Side-chain replacements in a minibinder against a thioredoxin

The target, a thioredoxin from unclassified Nitrospirota: MKFFEILKKNAGANGKSNEITIINVDDHTFRTEVVQSDLPVLAYLWAEWCPSCIRQSKVIDEIAGTVSQKMRIVKINVDQSRQIVQLYSIRSIPTILLIRNGLELKRMVGCKSKRAIIKIVKQSLPVINFSATPALEDQLP

The starting minibinder, 83 residues long: DDEDIYYFFRDFFRESENPTEEIREFFKKYSEEKKKKYKKYFEKHGFNENQLNQFLKILKFLGFTEEDIELVKKRLKEILGLP

Predicted starting complex, target first:
């Protein structure tokens, strides 16, 4: 069985493709959801024991709601993903990785603002767009 | 961008679907024109020995054998001009 055919079978089992949803990824799904993604990946590394990760997770959720569908966003719990932690030499959390085909493009250690993350993503991958986060009054149709 | 380094990895995975044999065929058919193109990609993106090592770790994570990983390492070092 060809390597890519195996990958396509496994990818289909995890639900709808190309929707902007945040996917939880661990060592078992990392190959399919991150390495073999057709899209660049924003990976958020966190743990339940990490208080600052609560704030950072909200920022990641906001980014997911504004990004174009040309990026995949994943959350990786480090306590369930020891091989991923070793692969990227993760030494602290929260950490955000920008990844393409498994290779790390950028690393953002510690809590980062939405603006800081978007700036780095746009500098590395200019085709990725984010809708503005207007004031509440400006969001109406 | 046609010159994005990540097109090298796309091409590698397309042509190396059976890692043991297709890795050998990928590099056996590797023309001087392709070597120049991939070298240009690597230079544009600052691809170096640290990033090579990360790529090799990814191959290991994906289940490539140590023999295949050493073959890929050798060929990429030749392209990069590393010792």
């Amino acid at each position: 069985m060809k390597f890519f055919e195996i990958l396509k079978k496994n990818a289909g089992a995890n639900g709808k493709s190309n929707e902007i949803t945040i996917i939880n990824v661990d060592d078992h799904t990392f190959r399919t959801e991150v390495v073999q993604s057709d899209l660049p990946v924003l990976a958020y590394l966190w743990a339940e024991w990490c208080p600052s990760c609560i704030r950072q997770s909200k920022v990641i959720d906001e980014i997911a709601g504004t990004v174009s569908q040309k990026m995949r966003i994943v959350k990786i719990n480090v306590d369930q993903s020891r091989q991923i932690v070793q692969l990227y030499s993760i030494r602290s959390i929260p950490t955000i990785l920008l990844i393409r085909n498994g290779l790390e493009l950028k690393r953002m250690v510690g809590c980062k603002s939405k603006r800081a993350i978007i700036k780095i993503v746009k500098q590395s991958l200019p085709v990725i767009n984010f809708s503005a986060t207007p004031a509440l009054e400006d969001q109406l149709p | 961008d046609d010159e994005d380094i990540y097109y090298f990895f796309r091409d590698f995975f397309r042509e190396s679907e059976n890692p043991t044999e297709e890795i050998r065929e990928f590099f056996k058919k590797y023309s001087e024109e392709k070597k120049k193109k991939y070298k240009k990609y690597f230079e544009k993106h600052g691809f170096n020995e640290n990033q090579l090592n990360q790529f090799l770790k990814i191959l290991k994570f994906l289940g490539f054998t140590e023999e295949d990983i050493e073959l890929v390492k050798k060929r990429l070092k030749e392209i990069l001009g590393l010792p």

The site on the target includes a helix carrying F30, R31 and V35, another carrying Q83, I84, L87 and Y88, and a strand-and-loop stretch from R100 to E104. D27 and D38 lie in loops. The binder faces this surface mainly with helices 1 and 4.

Every structure and every change in binding here comes from computation, with nothing measured. Each variant makes one replacement in the parent sequence, meaning the best design so far, and is compared with it.

1. Problem: The binder's L62, in helix 4, rests against the target's R31 and V35. Is there any binding benefit from L to A at position 62? Solution: None. It is a predicted liability, and the parent sequence stays. The variant cannot be placed reliably on the target. Alanine is probably too short to cover V35 and the aliphatic stem of R31.

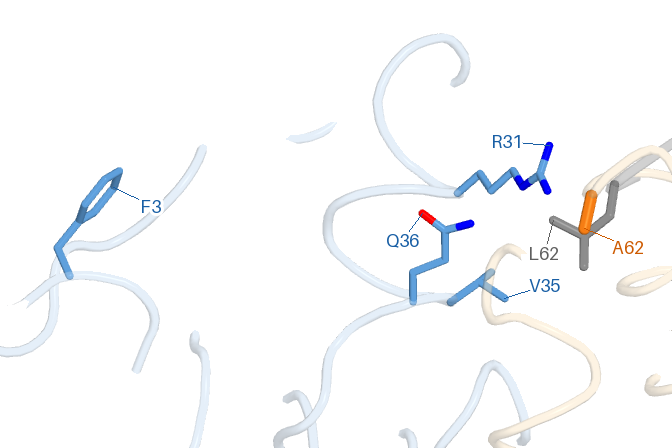
L to A at position 62 near target R31, V35 and Q36, with the old side chain gray, the new one orange and target residues blue. These views use one predicted model apiece and draw its polar contacts as dashes; the text follows the consensus of the predictions, so the two can differ.

2. Problem: The binder's K57, in helix 4, only grazes the target's L87. Does K to A at position 57 compromise recognition of the target? Solution: No, predicted recognition is essentially unaffected, and the replacement is not kept. Alanine still grazes L87, although binder L62 loses contact with target V35. The long, charged lysine seems to contribute little.

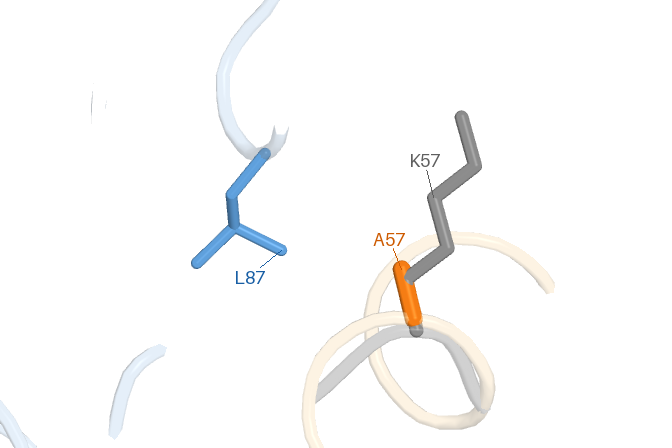
K to A at position 57, with target L87.

3. Problem: The binder's F61, in helix 4, lies against the target's F30 and Q83. With F to K at position 61, does the variant lose or gain affinity relative to the parent sequence? Solution: It loses a great deal of predicted affinity and is discarded. No dependable binding arrangement emerges. Lysine lacks a broad, nonpolar ring to lay against F30, which is the likely cause.

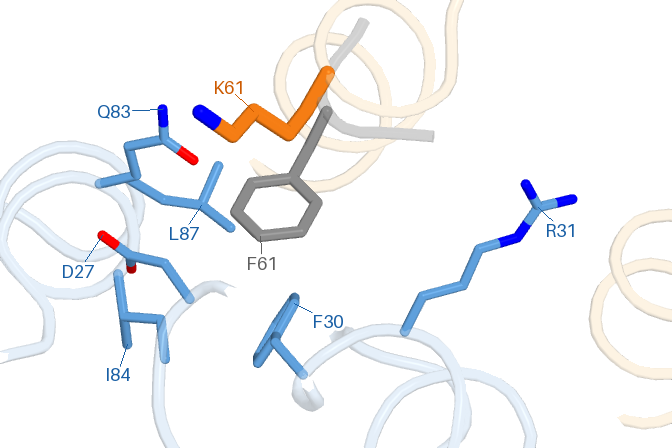
F to K at position 61, with target F30, Q83, I84 and L87.

4. Problem: The binder's F9, in helix 1, leans on the target's L103. Does F to L at position 9 weaken or strengthen the binder's grip? Solution: Neither. The modelled grip is about the same, so F9 stays. Leucine meets target L103 and also N101, while binder L62 loses contact with target V35. A nonpolar side chain appears sufficient here, aromatic or not.

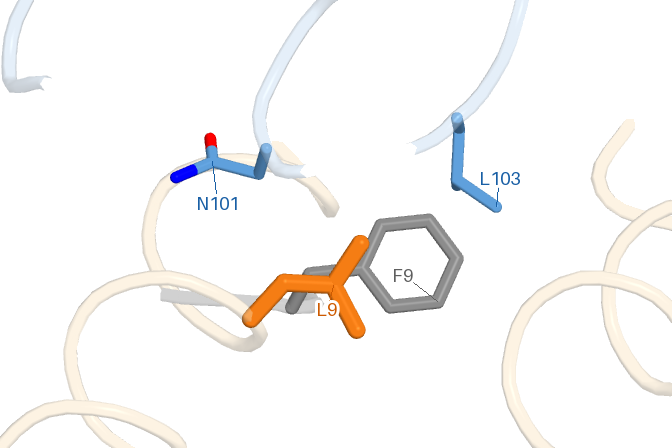
F to L at position 9, with target N101 and L103.

5. Problem: The binder's E17 sits in a loop and has no lasting contact with the target. Would binding benefit from E to G at position 17? Solution: No benefit and no harm are predicted, and the parent sequence stands. Glycine finds no steady partner either. The salt bridge from binder D4 to target R100 disappears, which suggests that this pairing is dispensable.

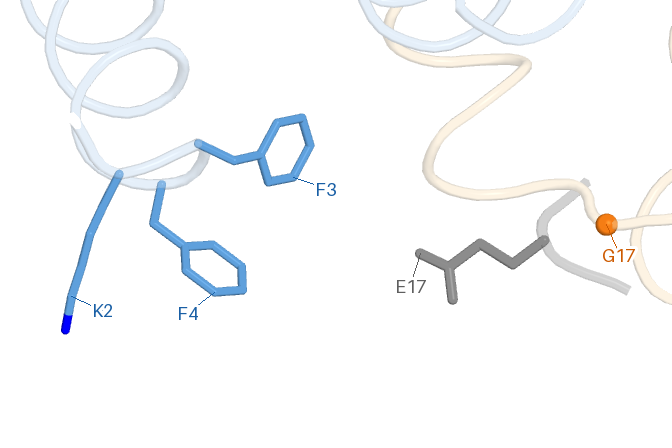
E to G at position 17, with target K2, F3 and F4.

6. Problem: The binder's F64, in the loop after helix 4, makes no consistent contact with the target. Does F to Y at position 64 compromise recognition? Solution: No, predicted recognition improves, and this variant becomes the parent sequence. Tyrosine brushes the target's R31, and binder F47 now meets target L103. The added hydroxyl may suit the polar surroundings of R31, but so light a touch does not fully explain the gain.

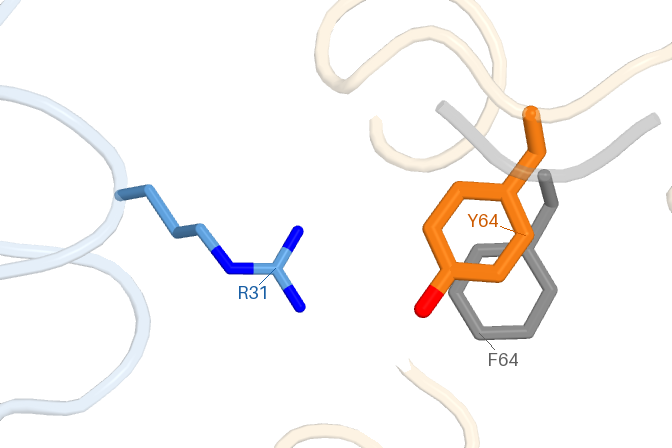
F to Y at position 64, with target R31.

7. Problem: The binder's Q54, in helix 4, touches the target's L103 and E104 and hydrogen-bonds to the E104 backbone. Does the variant with Q to V at position 54 lose or gain affinity? Solution: It loses heavily in predicted affinity, and Q54 stays. Its placement on the target is uncertain. Valine is short and has no polar group, so the likely cost is the hydrogen bond, along with glutamine's reach to the strand.

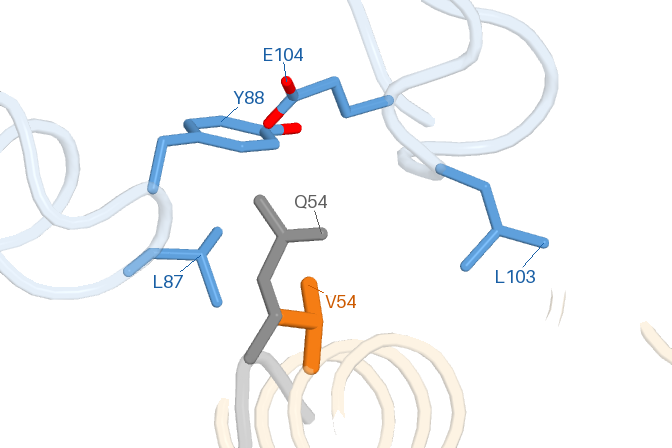
Q to V at position 54, with target Y88, L103 and E104.

8. Problem: The binder's Q54 still lies against target L103 and E104, bonded to the backbone of the latter. Does Q to R at position 54 weaken or strengthen the grip? Solution: It weakens the computed grip and is dropped. The model settles on no trustworthy complex. Arginine can donate hydrogen bonds, but its longer, charged side chain probably cannot reproduce the geometry of glutamine's amide.

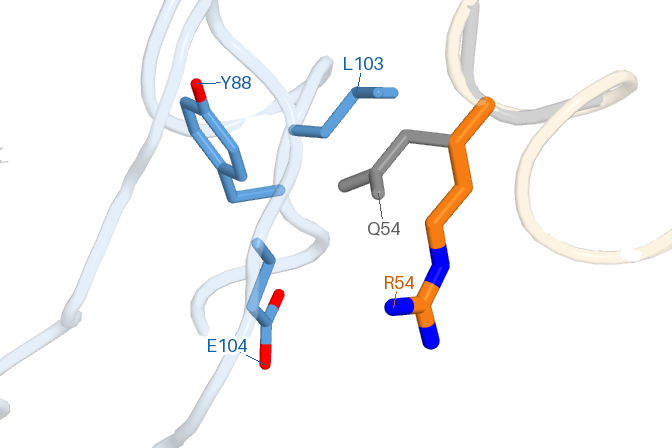
Q to R at position 54, laid onto the parent's bound arrangement, with target Y88, L103 and E104.

9. Problem: In the current parent sequence, binder F61 nestles among the target's D27, F30, Q83, I84 and L87. Is there any binding benefit from F to Q at position 61? Solution: None. It is a severe predicted liability and is not kept. The variant has no reliable position on the target. Since neutral glutamine fares as badly as lysine, the shared problem is probably the loss of a large hydrophobic ring from between the target's helices.

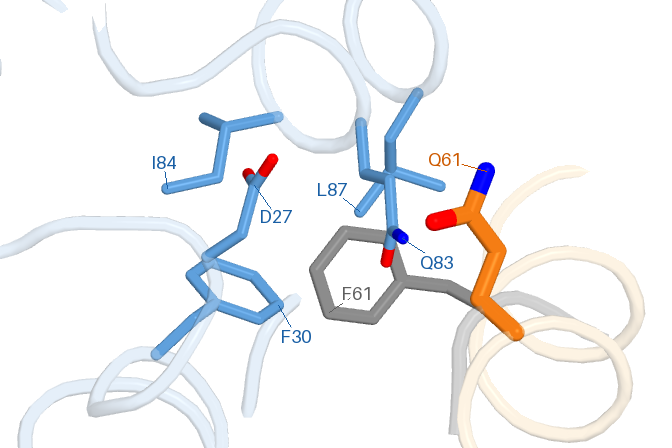
F to Q at position 61, with target D27, F30, Q83, I84 and L87.

10. Problem: The binder's I58, in helix 4, fits against the target's L87, G102 and L103. Does I to M at position 58 compromise recognition? Solution: No, modelled recognition is about the same, and I58 remains. Methionine keeps target L87 and G102 and trades L103 for N101, while binder Q54 also loses contact with L103. A flexible, nonpolar side chain of similar size apparently fills this space adequately.

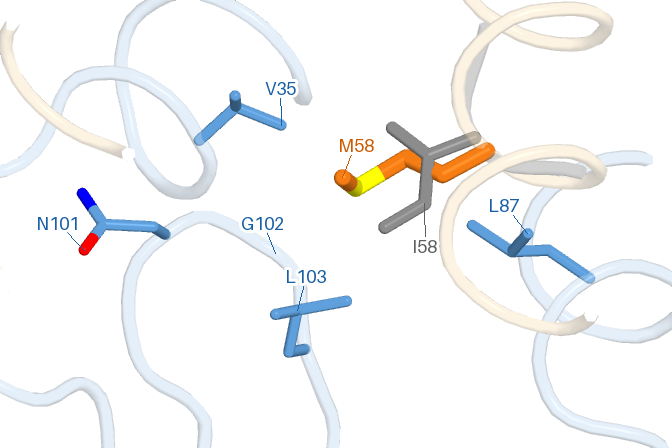
I to M at position 58, with target L87, N101, G102 and L103.

11. Problem: The binder's F13, in helix 1, rests on the target's V35. With F to Y at position 13, does the variant lose or gain affinity? Solution: It gains predicted affinity and becomes the parent sequence. Tyrosine keeps V35, reaches target N101 and hydrogen-bonds to its backbone, and the binder shifts on the target. The likely advantage is that the ring preserves the nonpolar contact while the hydroxyl adds a polar anchor.

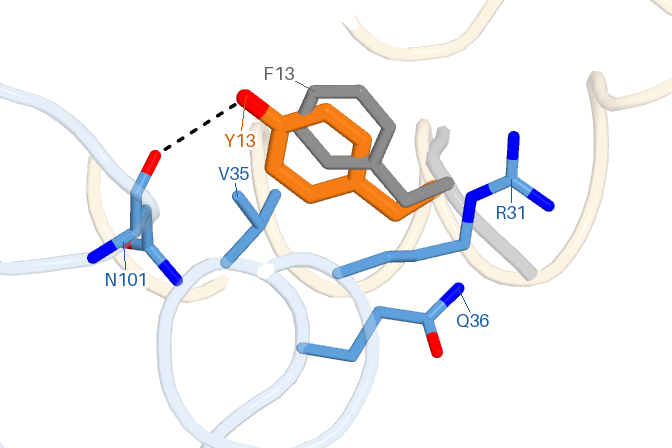
F to Y at position 13, with target V35 and N101.

12. Problem: The binder's R14, in helix 1, forms a salt bridge with the target's D38. Does R to Q at position 14 weaken or strengthen the grip? Solution: Neither. The expected grip is essentially unchanged, and R14 stays. Glutamine holds no steady contact, and the binder sits somewhat differently. The bridge may be worth little because water competes well for charged groups at a protein's surface.

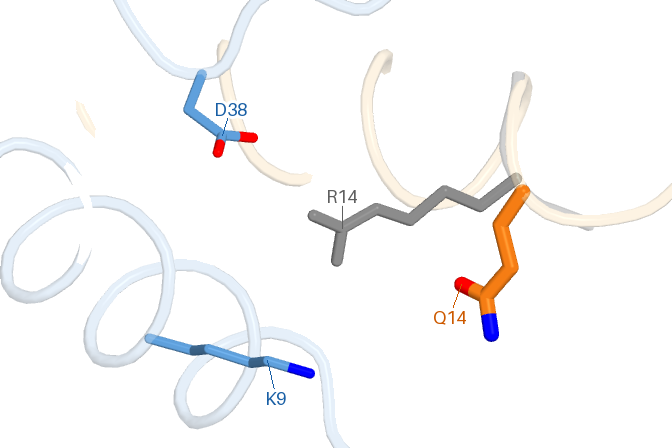
R to Q at position 14, with target K9 and D38.

13. Problem: The binder's L62 covers the target's R31 and V35 and now also makes a backbone hydrogen bond to R31. Would binding benefit from L to R at position 62? Solution: No, it is a major predicted liability, and L62 is retained. No convincing complex is found. Arginine would bring positive charge beside R31 and over nonpolar V35. Together with the alanine result, this suggests a need for both bulk and hydrophobicity.

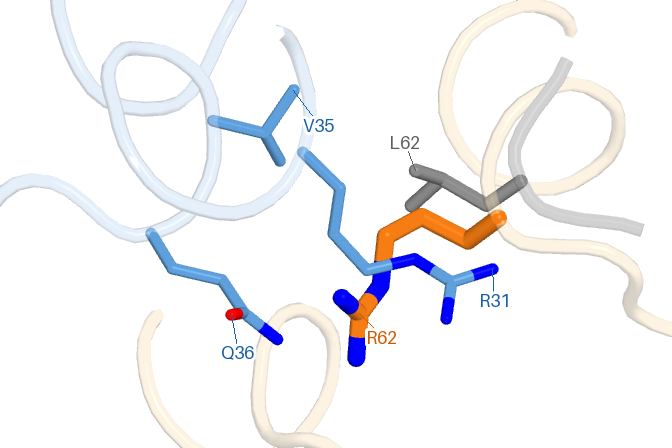
L to R at position 62, laid onto the parent's bound arrangement, with target R31, V35 and Q36.

14. Problem: The binder's I58 now sits among the target's V35, L87, G102 and L103. Does I to E at position 58 compromise recognition? Solution: Yes, predicted recognition is badly compromised, and the variant is set aside. It cannot be positioned with any certainty. Glutamate would have to bury a charge among nonpolar neighbours, a likely penalty that isoleucine and methionine both avoid.

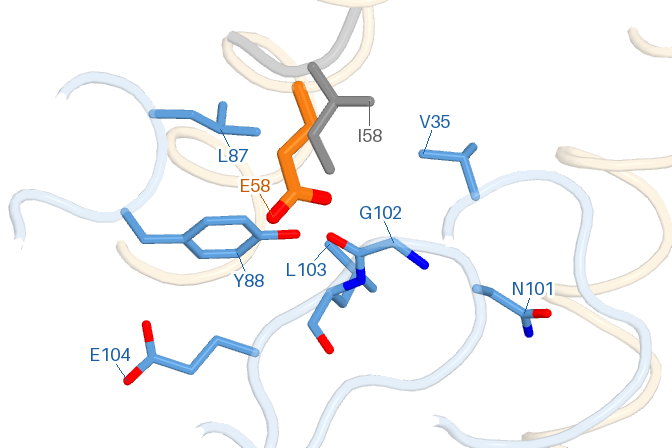
I to E at position 58, with target V35, L87, G102 and L103.

15. Problem: The binder's I58 has the same target neighbours, V35, L87, G102 and L103. Does the variant with I to H at position 58 lose or gain affinity? Solution: It loses much of its predicted affinity, so I58 stays. Again the bound arrangement is unresolved. Even when neutral, histidine is a rigid, polar ring, and it probably suits this greasy hollow less well than an aliphatic chain or methionine does.

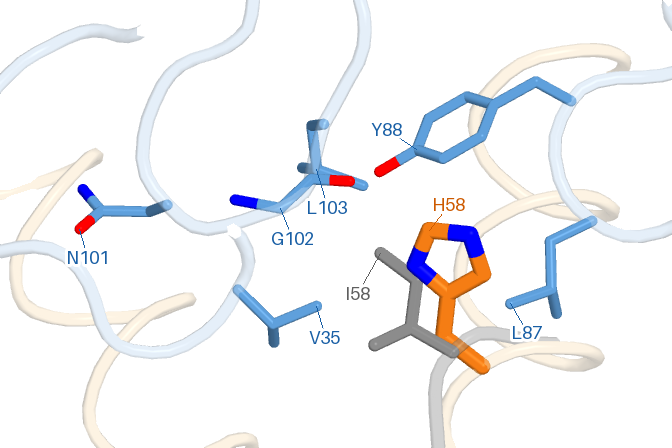
I to H at position 58, with target V35, L87, G102 and L103.

16. Problem: The binder's Q54 touches the target's L103 and hydrogen-bonds to the backbone of target E104. Does Q to I at position 54 weaken or strengthen the grip? Solution: It weakens the predicted grip and is not adopted. Isoleucine keeps L103 but cannot make the hydrogen bond, and the binder moves. Binder Y13 gains backbone hydrogen bonds to target R31 and Q36, and binder R14 gains one to R31. Meanwhile the binder's Y6, R14 and I58 part from the target's R100, D38 and L103, respectively. As with valine and arginine, losing the well-placed amide is the probable cause.

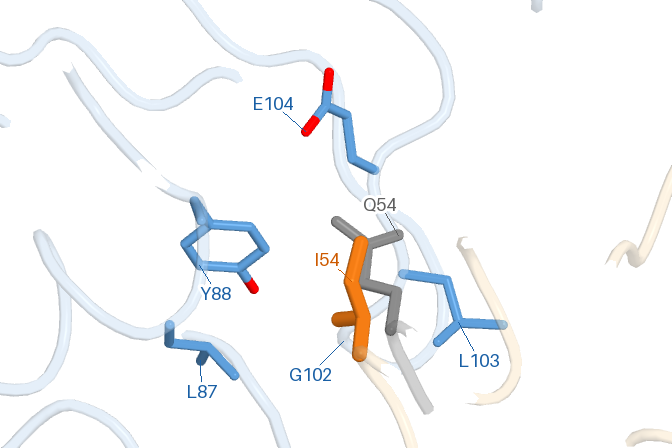
Q to I at position 54, with target L87, L103 and E104.

17. Problem: The binder's R14 pairs with the target's D38 in a salt bridge. Is there any binding benefit from R to E at position 14? Solution: Neither benefit nor harm is predicted, and the parent sequence is unchanged. Glutamate has no stable partner, and the binder adjusts its position. Tolerance of both a neutral and an oppositely charged side chain suggests that this bridge adds little.

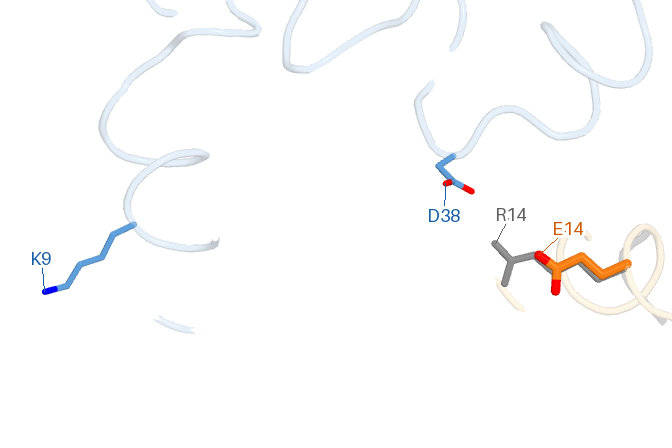
R to E at position 14, with target K9 and D38.

18. Problem: The binder's H45, in helix 3, has no persistent contact with the target. Does H to Q at position 45 compromise recognition? Solution: No, computed recognition improves, and this variant becomes the parent sequence. Glutamine makes no persistent contact either, although the binder sits differently on the target. The effect may be indirect, and the contacts do not explain it.

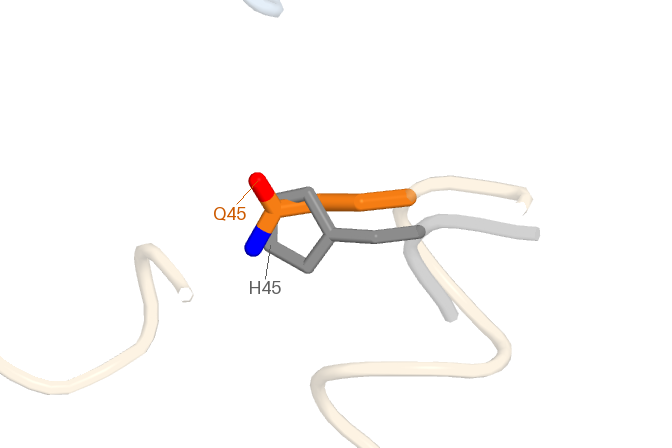
H to Q at position 45, with no target residue close enough to be drawn.

19. Problem: The binder's Y6, in helix 1, lies against the target's R100 and N101. With Y to K at position 6, does the variant lose or gain affinity? Solution: It loses predicted affinity, and Y6 stays. Lysine keeps no steady contact, and the binder moves. Binder Y13 gains backbone hydrogen bonds to target R31 and Q36, and binder R14 gains one to R31. However, the salt bridges from binder D4 and R14 to target R100 and D38 are lost, as is the contact of binder I58 with target L103. A flat ring probably suits R100 better than another positive charge does.

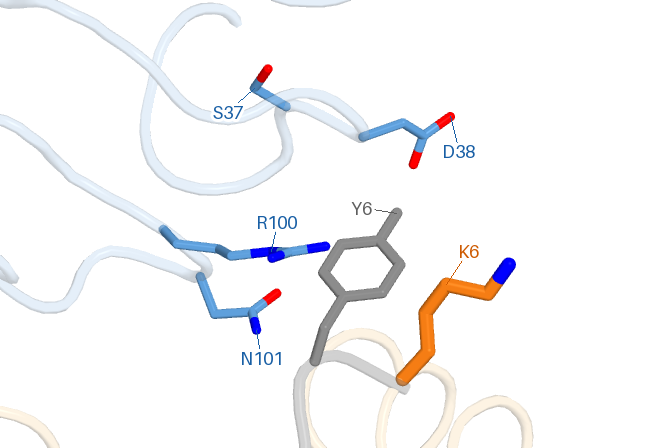
Y to K at position 6, with target D38, R100 and N101.

The best design overall carries F to Y at position 64, F to Y at position 13 and H to Q at position 45. It is predicted to bind far better than the starting design, and its interface is modelled with confidence.

Its sequence: DDEDIYYFFRDFYRESENPTEEIREFFKKYSEEKKKKYKKYFEKQGFNENQLNQFLKILKFLGYTEEDIELVKKRLKEILGLP

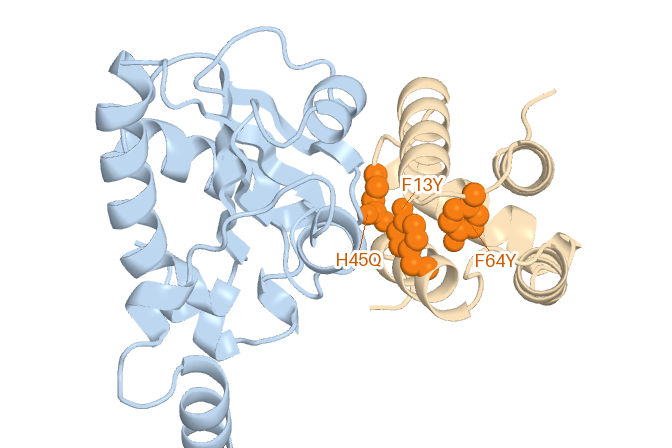
The whole final complex, with the target pale blue, the binder pale orange and the side chains that differ from the start as orange spheres.

Against this target, the predictions favor a hydrophobic face on binder helix 4. Position 61 wants a large nonpolar ring against target F30, Q83 and I84. Position 58 wants isoleucine or methionine beside target L87 and G102, and position 62 wants leucine-like bulk over target R31 and V35. Avoid charged or polar side chains at these positions, and avoid shrinking position 62.

Around that core, the predictions favor hydrogen bonds to the target's backbone, from binder Q54 to E104 and from binder Y13 to N101. Valine, isoleucine and arginine are all poor substitutes for Q54. Tyrosine is preferred to lysine at binder position 6, beside target R100, while position 9 accepts phenylalanine or leucine against target L103. Binder Y64 and Q45 are also favored, for less clear reasons. Positions 14, 17 and 57 tolerate the replacements tried, and the salt bridges to target D38 and R100 appear to matter less than the nonpolar core and the bonds to the backbone.